User: The target is a PIN domain-containing protein from Runella.

Target sequence: MGARYLIDTSGYSRYLDDRLSVESSEFMDSVLEDAPAMCFVVKIELRSFQGDVDREHTIADLVNSSRIIELTDDVIEKTIELRKKAKIKLPDAIIAATAIIHNLTLLSTNDSDFLKVPKLKYKSLNT

Starting minibinder: SVSFEEAAEILRELAEKAKKNPKKARRFILILFRSGSPERNFEHLALLAEKLGGSEEAVETLRRFGKEIKNDPEAQERFERLKRELVKSLLQ

In silico complex, binder last:
């Protein structure tokens, strides 16, 4: 069974910084045990963060335990469609399109950008 | 009050239980290395202990120690060293 969830960079960042509620952190723990999907954009952003050795090891573990979803033509076309309909930054549009094409639920704290996206299954980590 | 040694022994026992399941070992390690306060670490460790069948007494002890450690720099430093020990145990 593949992962049901796709996590954006804000979800990982807040989780690692312990800035989610206890409930949201526990939910993230349960998702992370089960090999979640990770968009290639998120992999780039996480690996671009500078941190101490422990932070870098944790990020490497999160990436290596995830199913990385690469860019495909159908995701590209969906990204174009989303950007025509809404003012959404390119990285977020790619992430949302990836979730839609792969029938995944997006976990994020960026409610303002993602709640606007039609047909996106979305679960806020701001609870 | 709860001594550091008492809390440490509970965490060592928790690590032995978590080792039996690689997914739980990873969760333990992820909790240890989040950038939150020591008090937040212990809150999450207490919740993990509950999930792994820890006694109510052990769970409450971890929660109480989490409240005490926030104002104890020496215990915080000892906890940082304990984290390294626990990770070695969890990774085999």
């Amino acid at each position: 069974m593949g992962a049901r969830y796709l996590i954006d960079t804000s979800g990982y960042s807040r989780y690692l910084d312990d800035r989610l509620s206890v409930e949201s952190s526990e939910f993230m723990d349960s998702v992370l045990e089960d090999a979640p999907a990770m968009c290639f954009v998120v992999k780039i952003e996480l690996r671009s963060f500078q941190g101490d050795v422990d932070r870098e090891h944790t990020i490497a573990d999160l990436v290596n335990s995830s199913r990385i979803i690469e860019l495909t033509d159908d995701v590209i076309e969906k990204t174009i469609e989303l950007r025509k309909k809404a003012k959404i930054k390119l990285p977020d549009a790619i992430i949302a399109a990836t979730a839609i094409i792969h029938n995944l639920t997006l976990l994020s704290t960026n409610d303002s950008d993602f709640l606007k996206v039609p047909k996106l299954k979305y679960k806020s980590l701001n609870t | 009050s709860v001594s550091f040694e008492e809390a440490a022994e509970i965490l060592r026992e928790l690590a032995e239980k978590a080792k039996k399941n690689p997914k739980k070992a990873r969760r333990f390690i992820l909790i240890l290395f989040r950038s939150g306060s020591p008090e937040r670490n212990f809150e999450h460790l207490a919740l993990l202990a509950e999930k792994l069948g820890g006694s109510e007494e052990a769970v409450e002890t971890l929660r109480r120690f989490g409240k005490e450690i926030k104002n104890d720099p020496e215990a915080q430093e000892r906890f940082e060293r304990l984290k390294r020990e626990l990770v070695k145990s969890l990774l085999q």

All structures and binding effects here are model predictions, so experiments might show something different.

In the first round, the binder changes K to I at position 23, K to L at position 24 and L to E at position 47. Are these mutations worth keeping?

Model: No, predicted binding declines sharply, so the start remains the running best. Binder K23 and K24, in helix 2, form salt bridges with target D34 and E33, while L47, in helix 3, rests against target E26. The variant has no reliable placement. Removing positive charge and adding negative charge plausibly suits this acidic surface poorly.

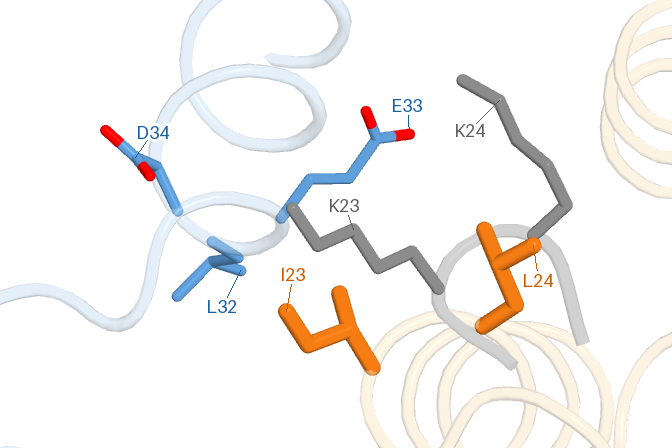
K to I at position 23 and K to L at position 24 near target L32, E33 and D34, with old side chains gray, new ones orange and target residues blue. The close-ups each come from a single predicted structure, whose polar contacts are dashed; some don't hold up in repeat predictions, and the text doesn't count them.

User: Do R to F at position 26, R to E at position 64 and L to E at position 91 leave binding unchanged?

Model: No, predicted binding goes up, and this becomes the running best. Binder R26, in helix 2, trades its salt bridge to target D61 and hydrogen bonds to L32 and S65 for aromatic packing against E33, D61 and S65. Binder L30 also gains contact with target L32. Positions 64 and 91 make no lasting target contact, so F26 is the likeliest contributor, though it isn't tested alone.

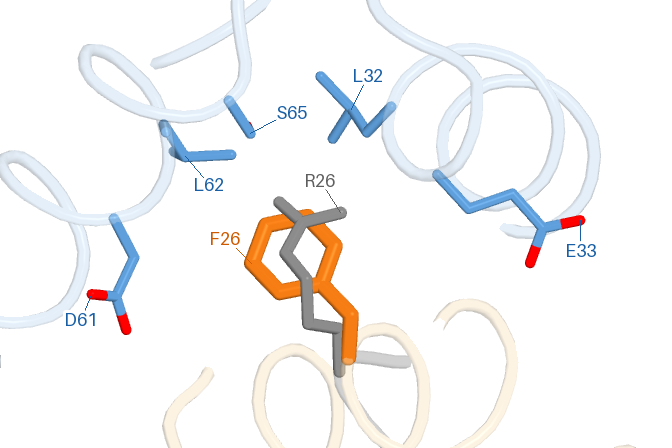
R to F at position 26, with target L32, E33, D61, L62 and S65.

User: What happens to binding with R to Q at position 84?

Model: It likely goes down, so R84 stays. This helix 5 arginine forms a salt bridge with target D54. Glutamine, shorter and neutral, only grazes that residue, suggesting the charge pair matters.

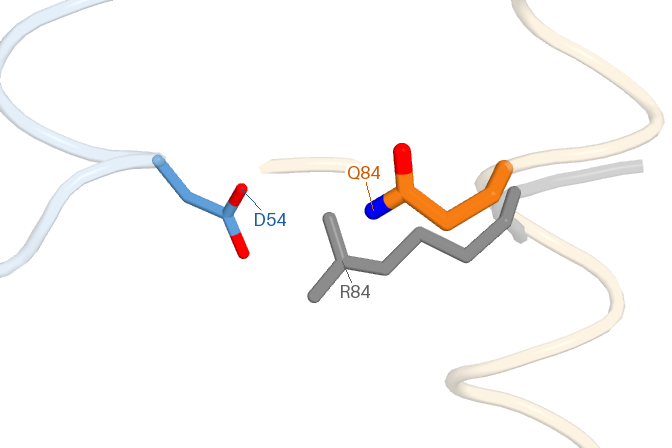
R to Q at position 84, with target D54.

User: Take F to K at position 33, R to M at position 34 and H to K at position 44. Which is predicted to bind more tightly, this variant or the running best?

Model: The running best, by a wide predicted margin. Binder K33 swaps packing against target D54 for a salt bridge with D61, and K44 leaves target D18 for S25 and D29. In the binder's loop, M34 still touches target D18 but loses arginine's contacts with Y15, L16 and D29. Binder K51 and R84 also lose their salt bridges. The new charge pairs apparently cannot replace the original arrangement.

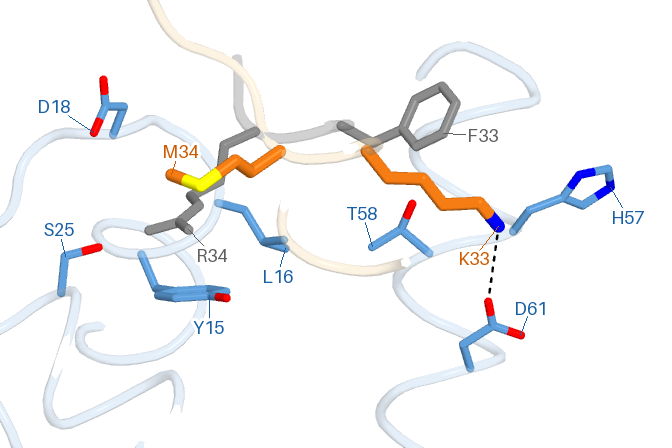
R to M at position 34 and F to K at position 33, with target Y15, L16, D18 and D61.

User: Is binding preserved, improved or reduced following K to E at position 23, I to K at position 31 and L to I at position 47?

Model: Greatly reduced in the prediction, with no dependable pose, so all are dropped. Binder I31 only brushes target D29, and L47 lies against target E26. Glutamate replacing K23 could be repelled by target E33 and D34, although the mutations' effects can't be separated.

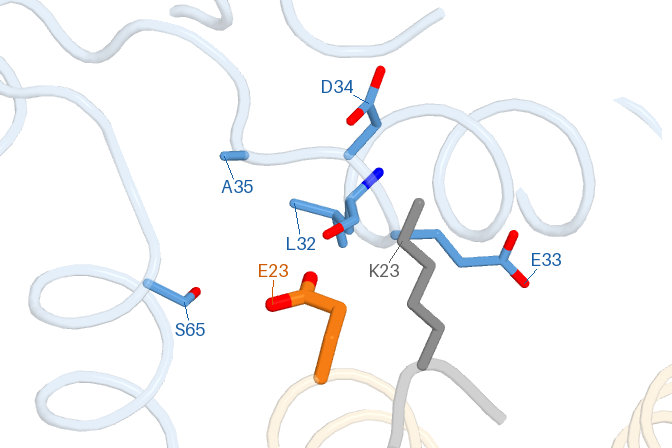
K to E at position 23, with target L32, E33 and D34.

User: Up, down or flat: how does S to Q at position 35 affect binding?

Model: Up, the model predicts, making this the running best. The loop residue keeps its backbone hydrogen bond with target L16 and its hydrogen bond to R55. Glutamine also lies against R55 and hydrogen-bonds to target D52, so its longer polar side chain probably explains the gain. That comes despite binder E80 now sitting near the like-charged target D54.

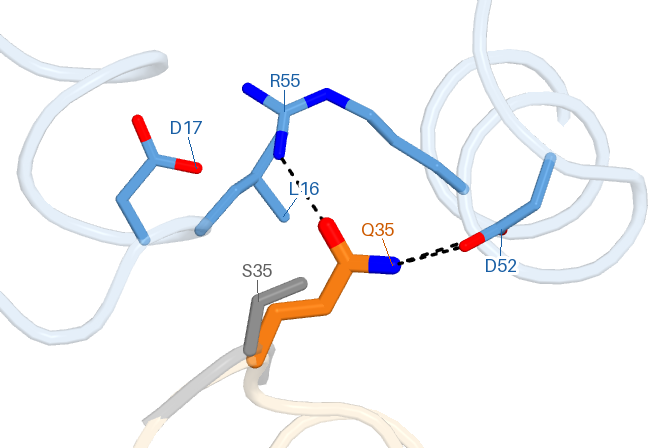
S to Q at position 35, with target L16, D17, D52 and R55.

User: Would K to E at position 24, F to L at position 26 and R to Q at position 27 be worth adopting?

Model: No, computed binding falls steeply, and the model cannot settle on a pose. Binder K24 and R27 both pair with target E33, and F26 lies across target L32, E33, D61 and S65. Losing those charges and the ring together probably undermines helix 2's hold.

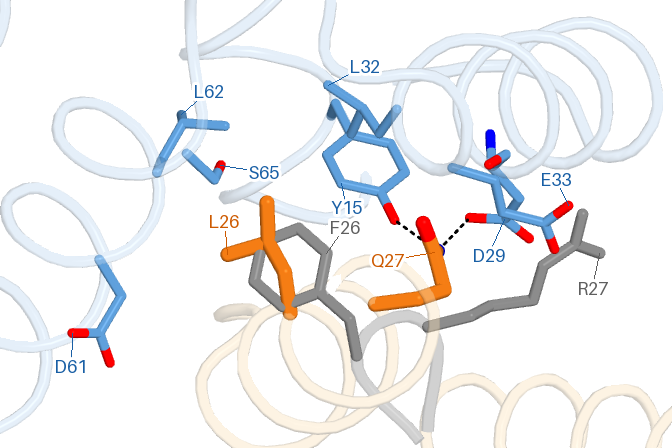
F to L at position 26 and R to Q at position 27, with target D29, L32, E33 and S65.

User: Does R to H at position 34 leave binding unchanged?

Model: No, predicted binding drops heavily, so R34 stays. It hydrogen-bonds to target Y15, nestles against Y15, L16 and D18, and forms a salt bridge with D29. The histidine variant has no trustworthy pose. Like methionine earlier, histidine probably lacks the needed combination of reach and positive charge.

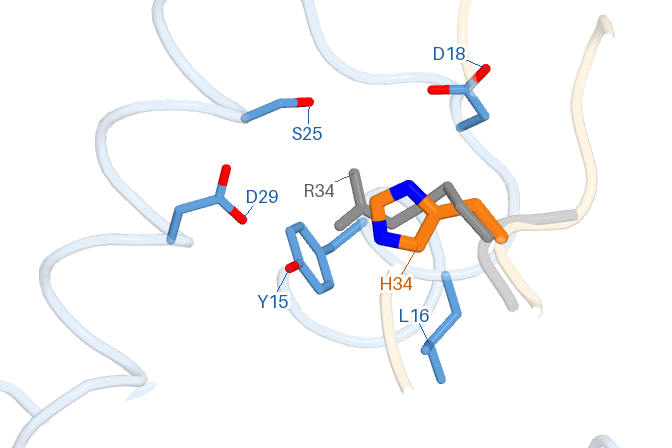
R to H at position 34, with target Y15, L16, D18 and D29.

User: What happens with R to M at position 40?

Model: Binding likely goes far down, and the mutation is discarded. Binder R40, in helix 3, forms a salt bridge with target D18 and a hydrogen bond to the L20 backbone. Methionine can supply neither, which may explain why its placement is uncertain.

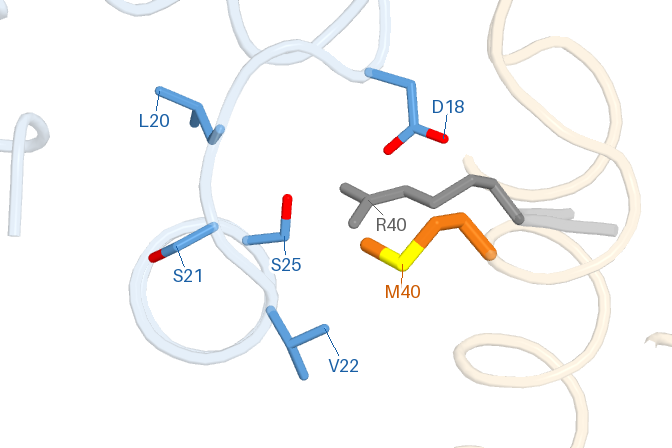
R to M at position 40, with target D18, L20 and S21.

User: Compare the running best with a variant carrying K to R at position 24, F to K at position 26 and L to K at position 47. Which is expected to bind more tightly?

Model: The running best is predicted to, by far. Binder R24 hardly reaches target E33, K26 replaces the ring's broad packing with hydrogen bonds to target L32 and S65, and K47 touches target V22 and E26. Binder K51 loses its salt bridge to E26. Extra positive charge seems insufficient when existing contacts suffer.

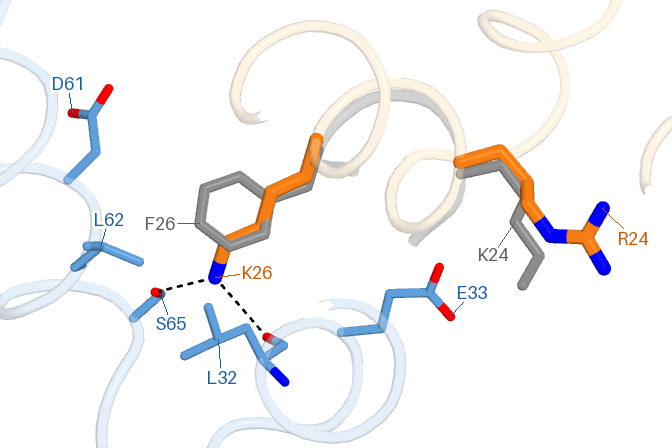
F to K at position 26 and K to R at position 24, with target L32, E33, D61 and S65.

User: Is binding preserved, improved or reduced by K to M at position 23?

Model: Markedly reduced, according to the model, so K23 stays. No convincing pose emerges. Methionine resembles lysine in length but cannot form its salt bridge with target D34, which points to the charge as important.

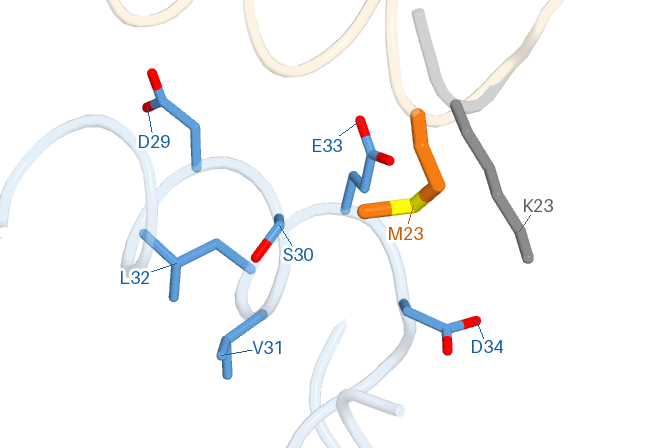
K to M at position 23, overlaid on the earlier pose, with target E33 and D34.

User: Up, down or flat for F to L at position 26, L to Q at position 30 and F to H at position 33?

Model: Far down in the prediction, and none is kept. Binder L30 sits against target L32 and L62, flanked along helix 2 by F26 and by F33, which touches target D54. The variant's placement is unresolved, but a smaller, more polar face would plausibly cover those target leucines less well.

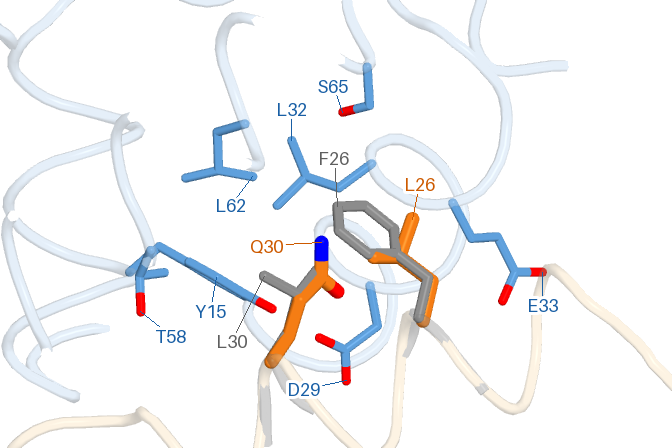
F to L at position 26 and L to Q at position 30, overlaid on the earlier pose, with target L32, L62 and S65.

User: Would F to Y at position 33 be worth keeping?

Model: No, predicted binding declines substantially. Tyrosine adds only a hydroxyl and still rests against target D54. Binder L30 gains contact with target Y15, and binder E80 is no longer close to D54. These contacts don't explain the loss.

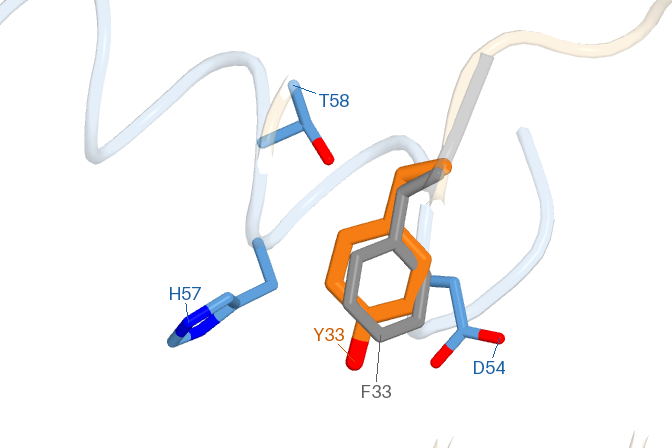
F to Y at position 33, with target D54, H57 and T58.

User: Do R to G at position 27, Q to E at position 35 and E to D at position 43 leave binding unchanged?

Model: No, modelled binding goes down sharply, so they are dropped. Binder G27 loses arginine's contacts with target D29 and E33, and D43 loses a marginal contact with target V22. Binder E35 gains a salt bridge with target R55 but sits near acidic D17 and D52. Repulsion there and the missing arginine may both contribute.

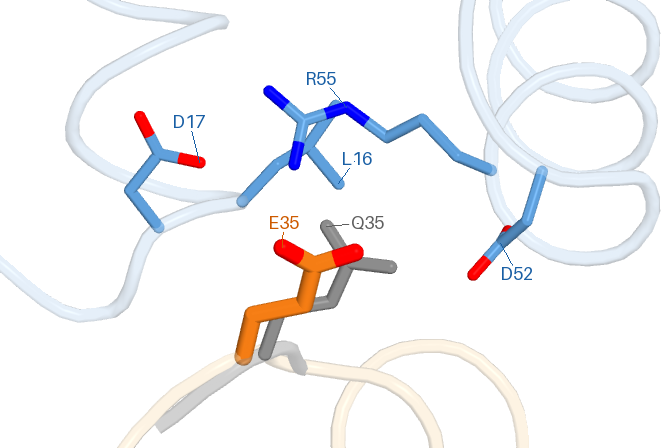
Q to E at position 35, with target L16, D17, D52 and R55.

User: What happens with F to R at position 26, L to Y at position 30 and K to Y at position 51?

Model: Binding likely falls a long way, with no credible pose, and the running best stands. Position 26 reverts to its starting residue, Y30 may be too bulky beside target L32 and L62, and Y51 cannot reproduce lysine's salt bridge with target E26. Their individual shares are unknown.

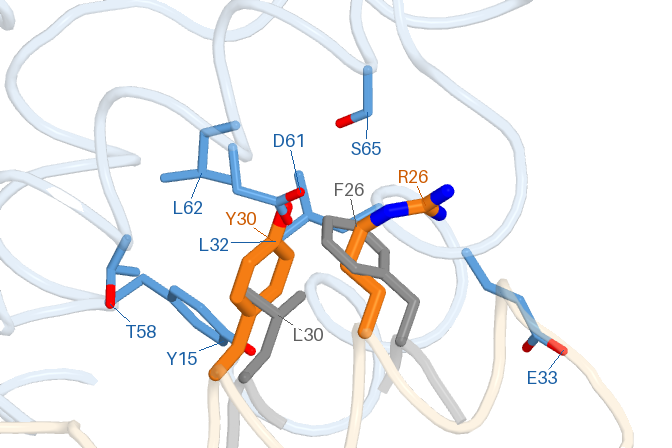
L to Y at position 30 and F to R at position 26, with target L32, D61, L62 and S65.

User: Which is predicted to bind more tightly, the running best or a variant with K to R at position 24, R to K at position 40 and L to N at position 47?

Model: The running best, in the prediction. Binder K40 preserves the bonds to target D18 and L20, and N47 hydrogen-bonds to target E26 where leucine only rested. However, R24 loses target E33, and binder F26 loses target L32. Those losses may account for the decline.

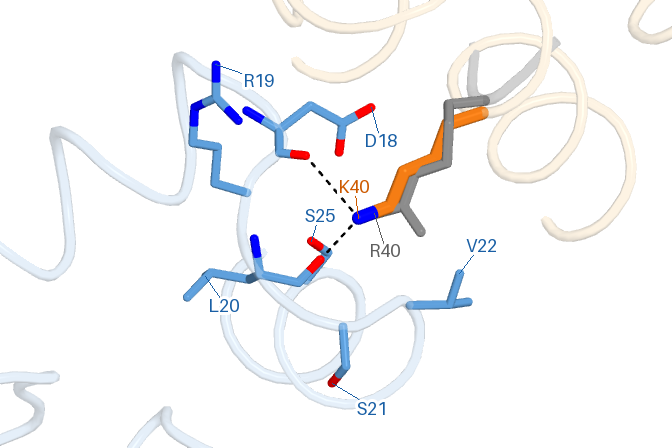
R to K at position 40, with target D18, L20 and S21.

User: Is binding preserved, improved or reduced after K to Y at position 24, R to Q at position 27 and R to I at position 84?

Model: Predicted binding is severely reduced, so none carries forward. The model finds no assured placement. Neutral residues replace the binder's charged partners for target E33 and D54, probably weakening the hold of both helix 2 and helix 5.

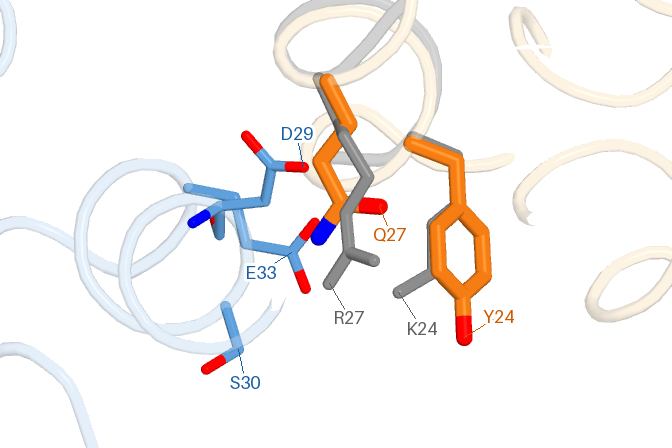
R to Q at position 27 and K to Y at position 24, overlaid on the earlier pose, with target D29, S30 and E33.

User: Up, down or flat for K to M at position 23, R to N at position 27 and L to I at position 47?

Model: Well down, by the model's estimate, so these are dropped. Binder M23 touches target E33 and A35 but lacks the D34 salt bridge, and N27 offers target E33 a hydrogen bond in place of a charge pair. Binder I47 still contacts target E26, while Q35 loses its bond to target D52. Neutral contacts appear to be poor substitutes here.

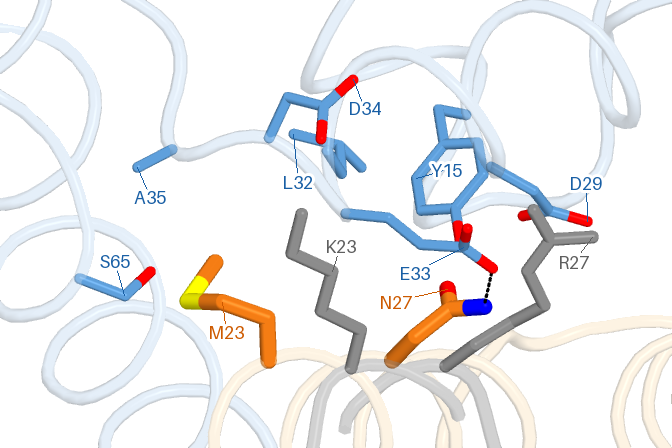
R to N at position 27 and K to M at position 23, with target D29, E33, D34 and A35.

User: Would K to E at position 23, H to K at position 44 and K to E at position 51 be worth adopting?

Model: No, expected binding declines steeply, and the pose is indeterminate. Binder H44's hydrogen bond to target D18 is at stake, while glutamates replace the lysines paired with target D34 and E26. Charge repulsion is a plausible cause.

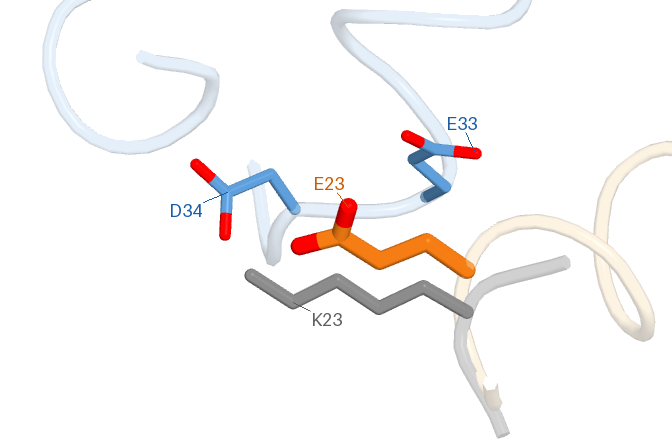
K to E at position 23, overlaid on the earlier pose, with target E33 and D34.

User: Which design comes out best overall, and what does this target want?

Model: The best carries R to F at position 26, S to Q at position 35, R to E at position 64 and L to E at position 91. It is predicted to bind far better than the start, with a confidently modelled interface.

Final sequence: SVSFEEAAEILRELAEKAKKNPKKAFRFILILFRQGSPERNFEHLALLAEKLGGSEEAVETLREFGKEIKNDPEAQERFERLKRELVKSLEQ

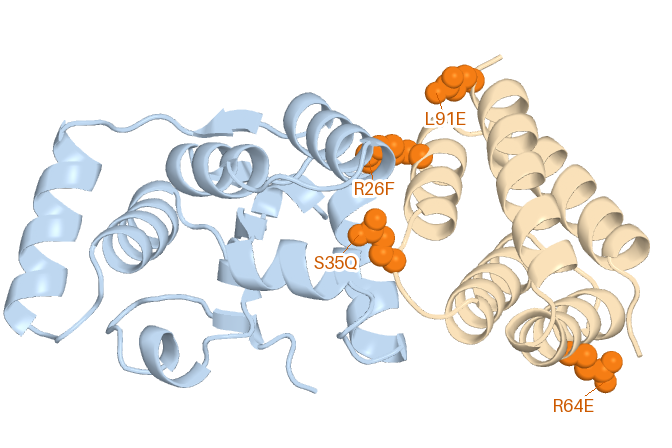
The final complex, with the target pale blue, the binder pale orange and side chains that differ from the start as orange spheres.

The predictions favor positive side chains placed to meet the target's acids. Single mutations support binder K23 for target D34, R34 for D29, R40 for D18 and R84 for D54. Combined mutations suggest, less firmly, keeping binder K24 and R27 for target E33, H44 for D18, and L47 and K51 for E26.

They also favor a nonpolar helix 2 face, with binder F26 and L30 over target L32 and its surroundings, and phenylalanine rather than tyrosine at position 33. Position 35 does best with a long, neutral, polar side chain reaching target D52 and R55.

The modelled outcomes argue against neutralizing or reversing the binder's salt-bridging charges, putting acids beside the target's acids, or assuming that a similar residue or an extra positive charge will fit.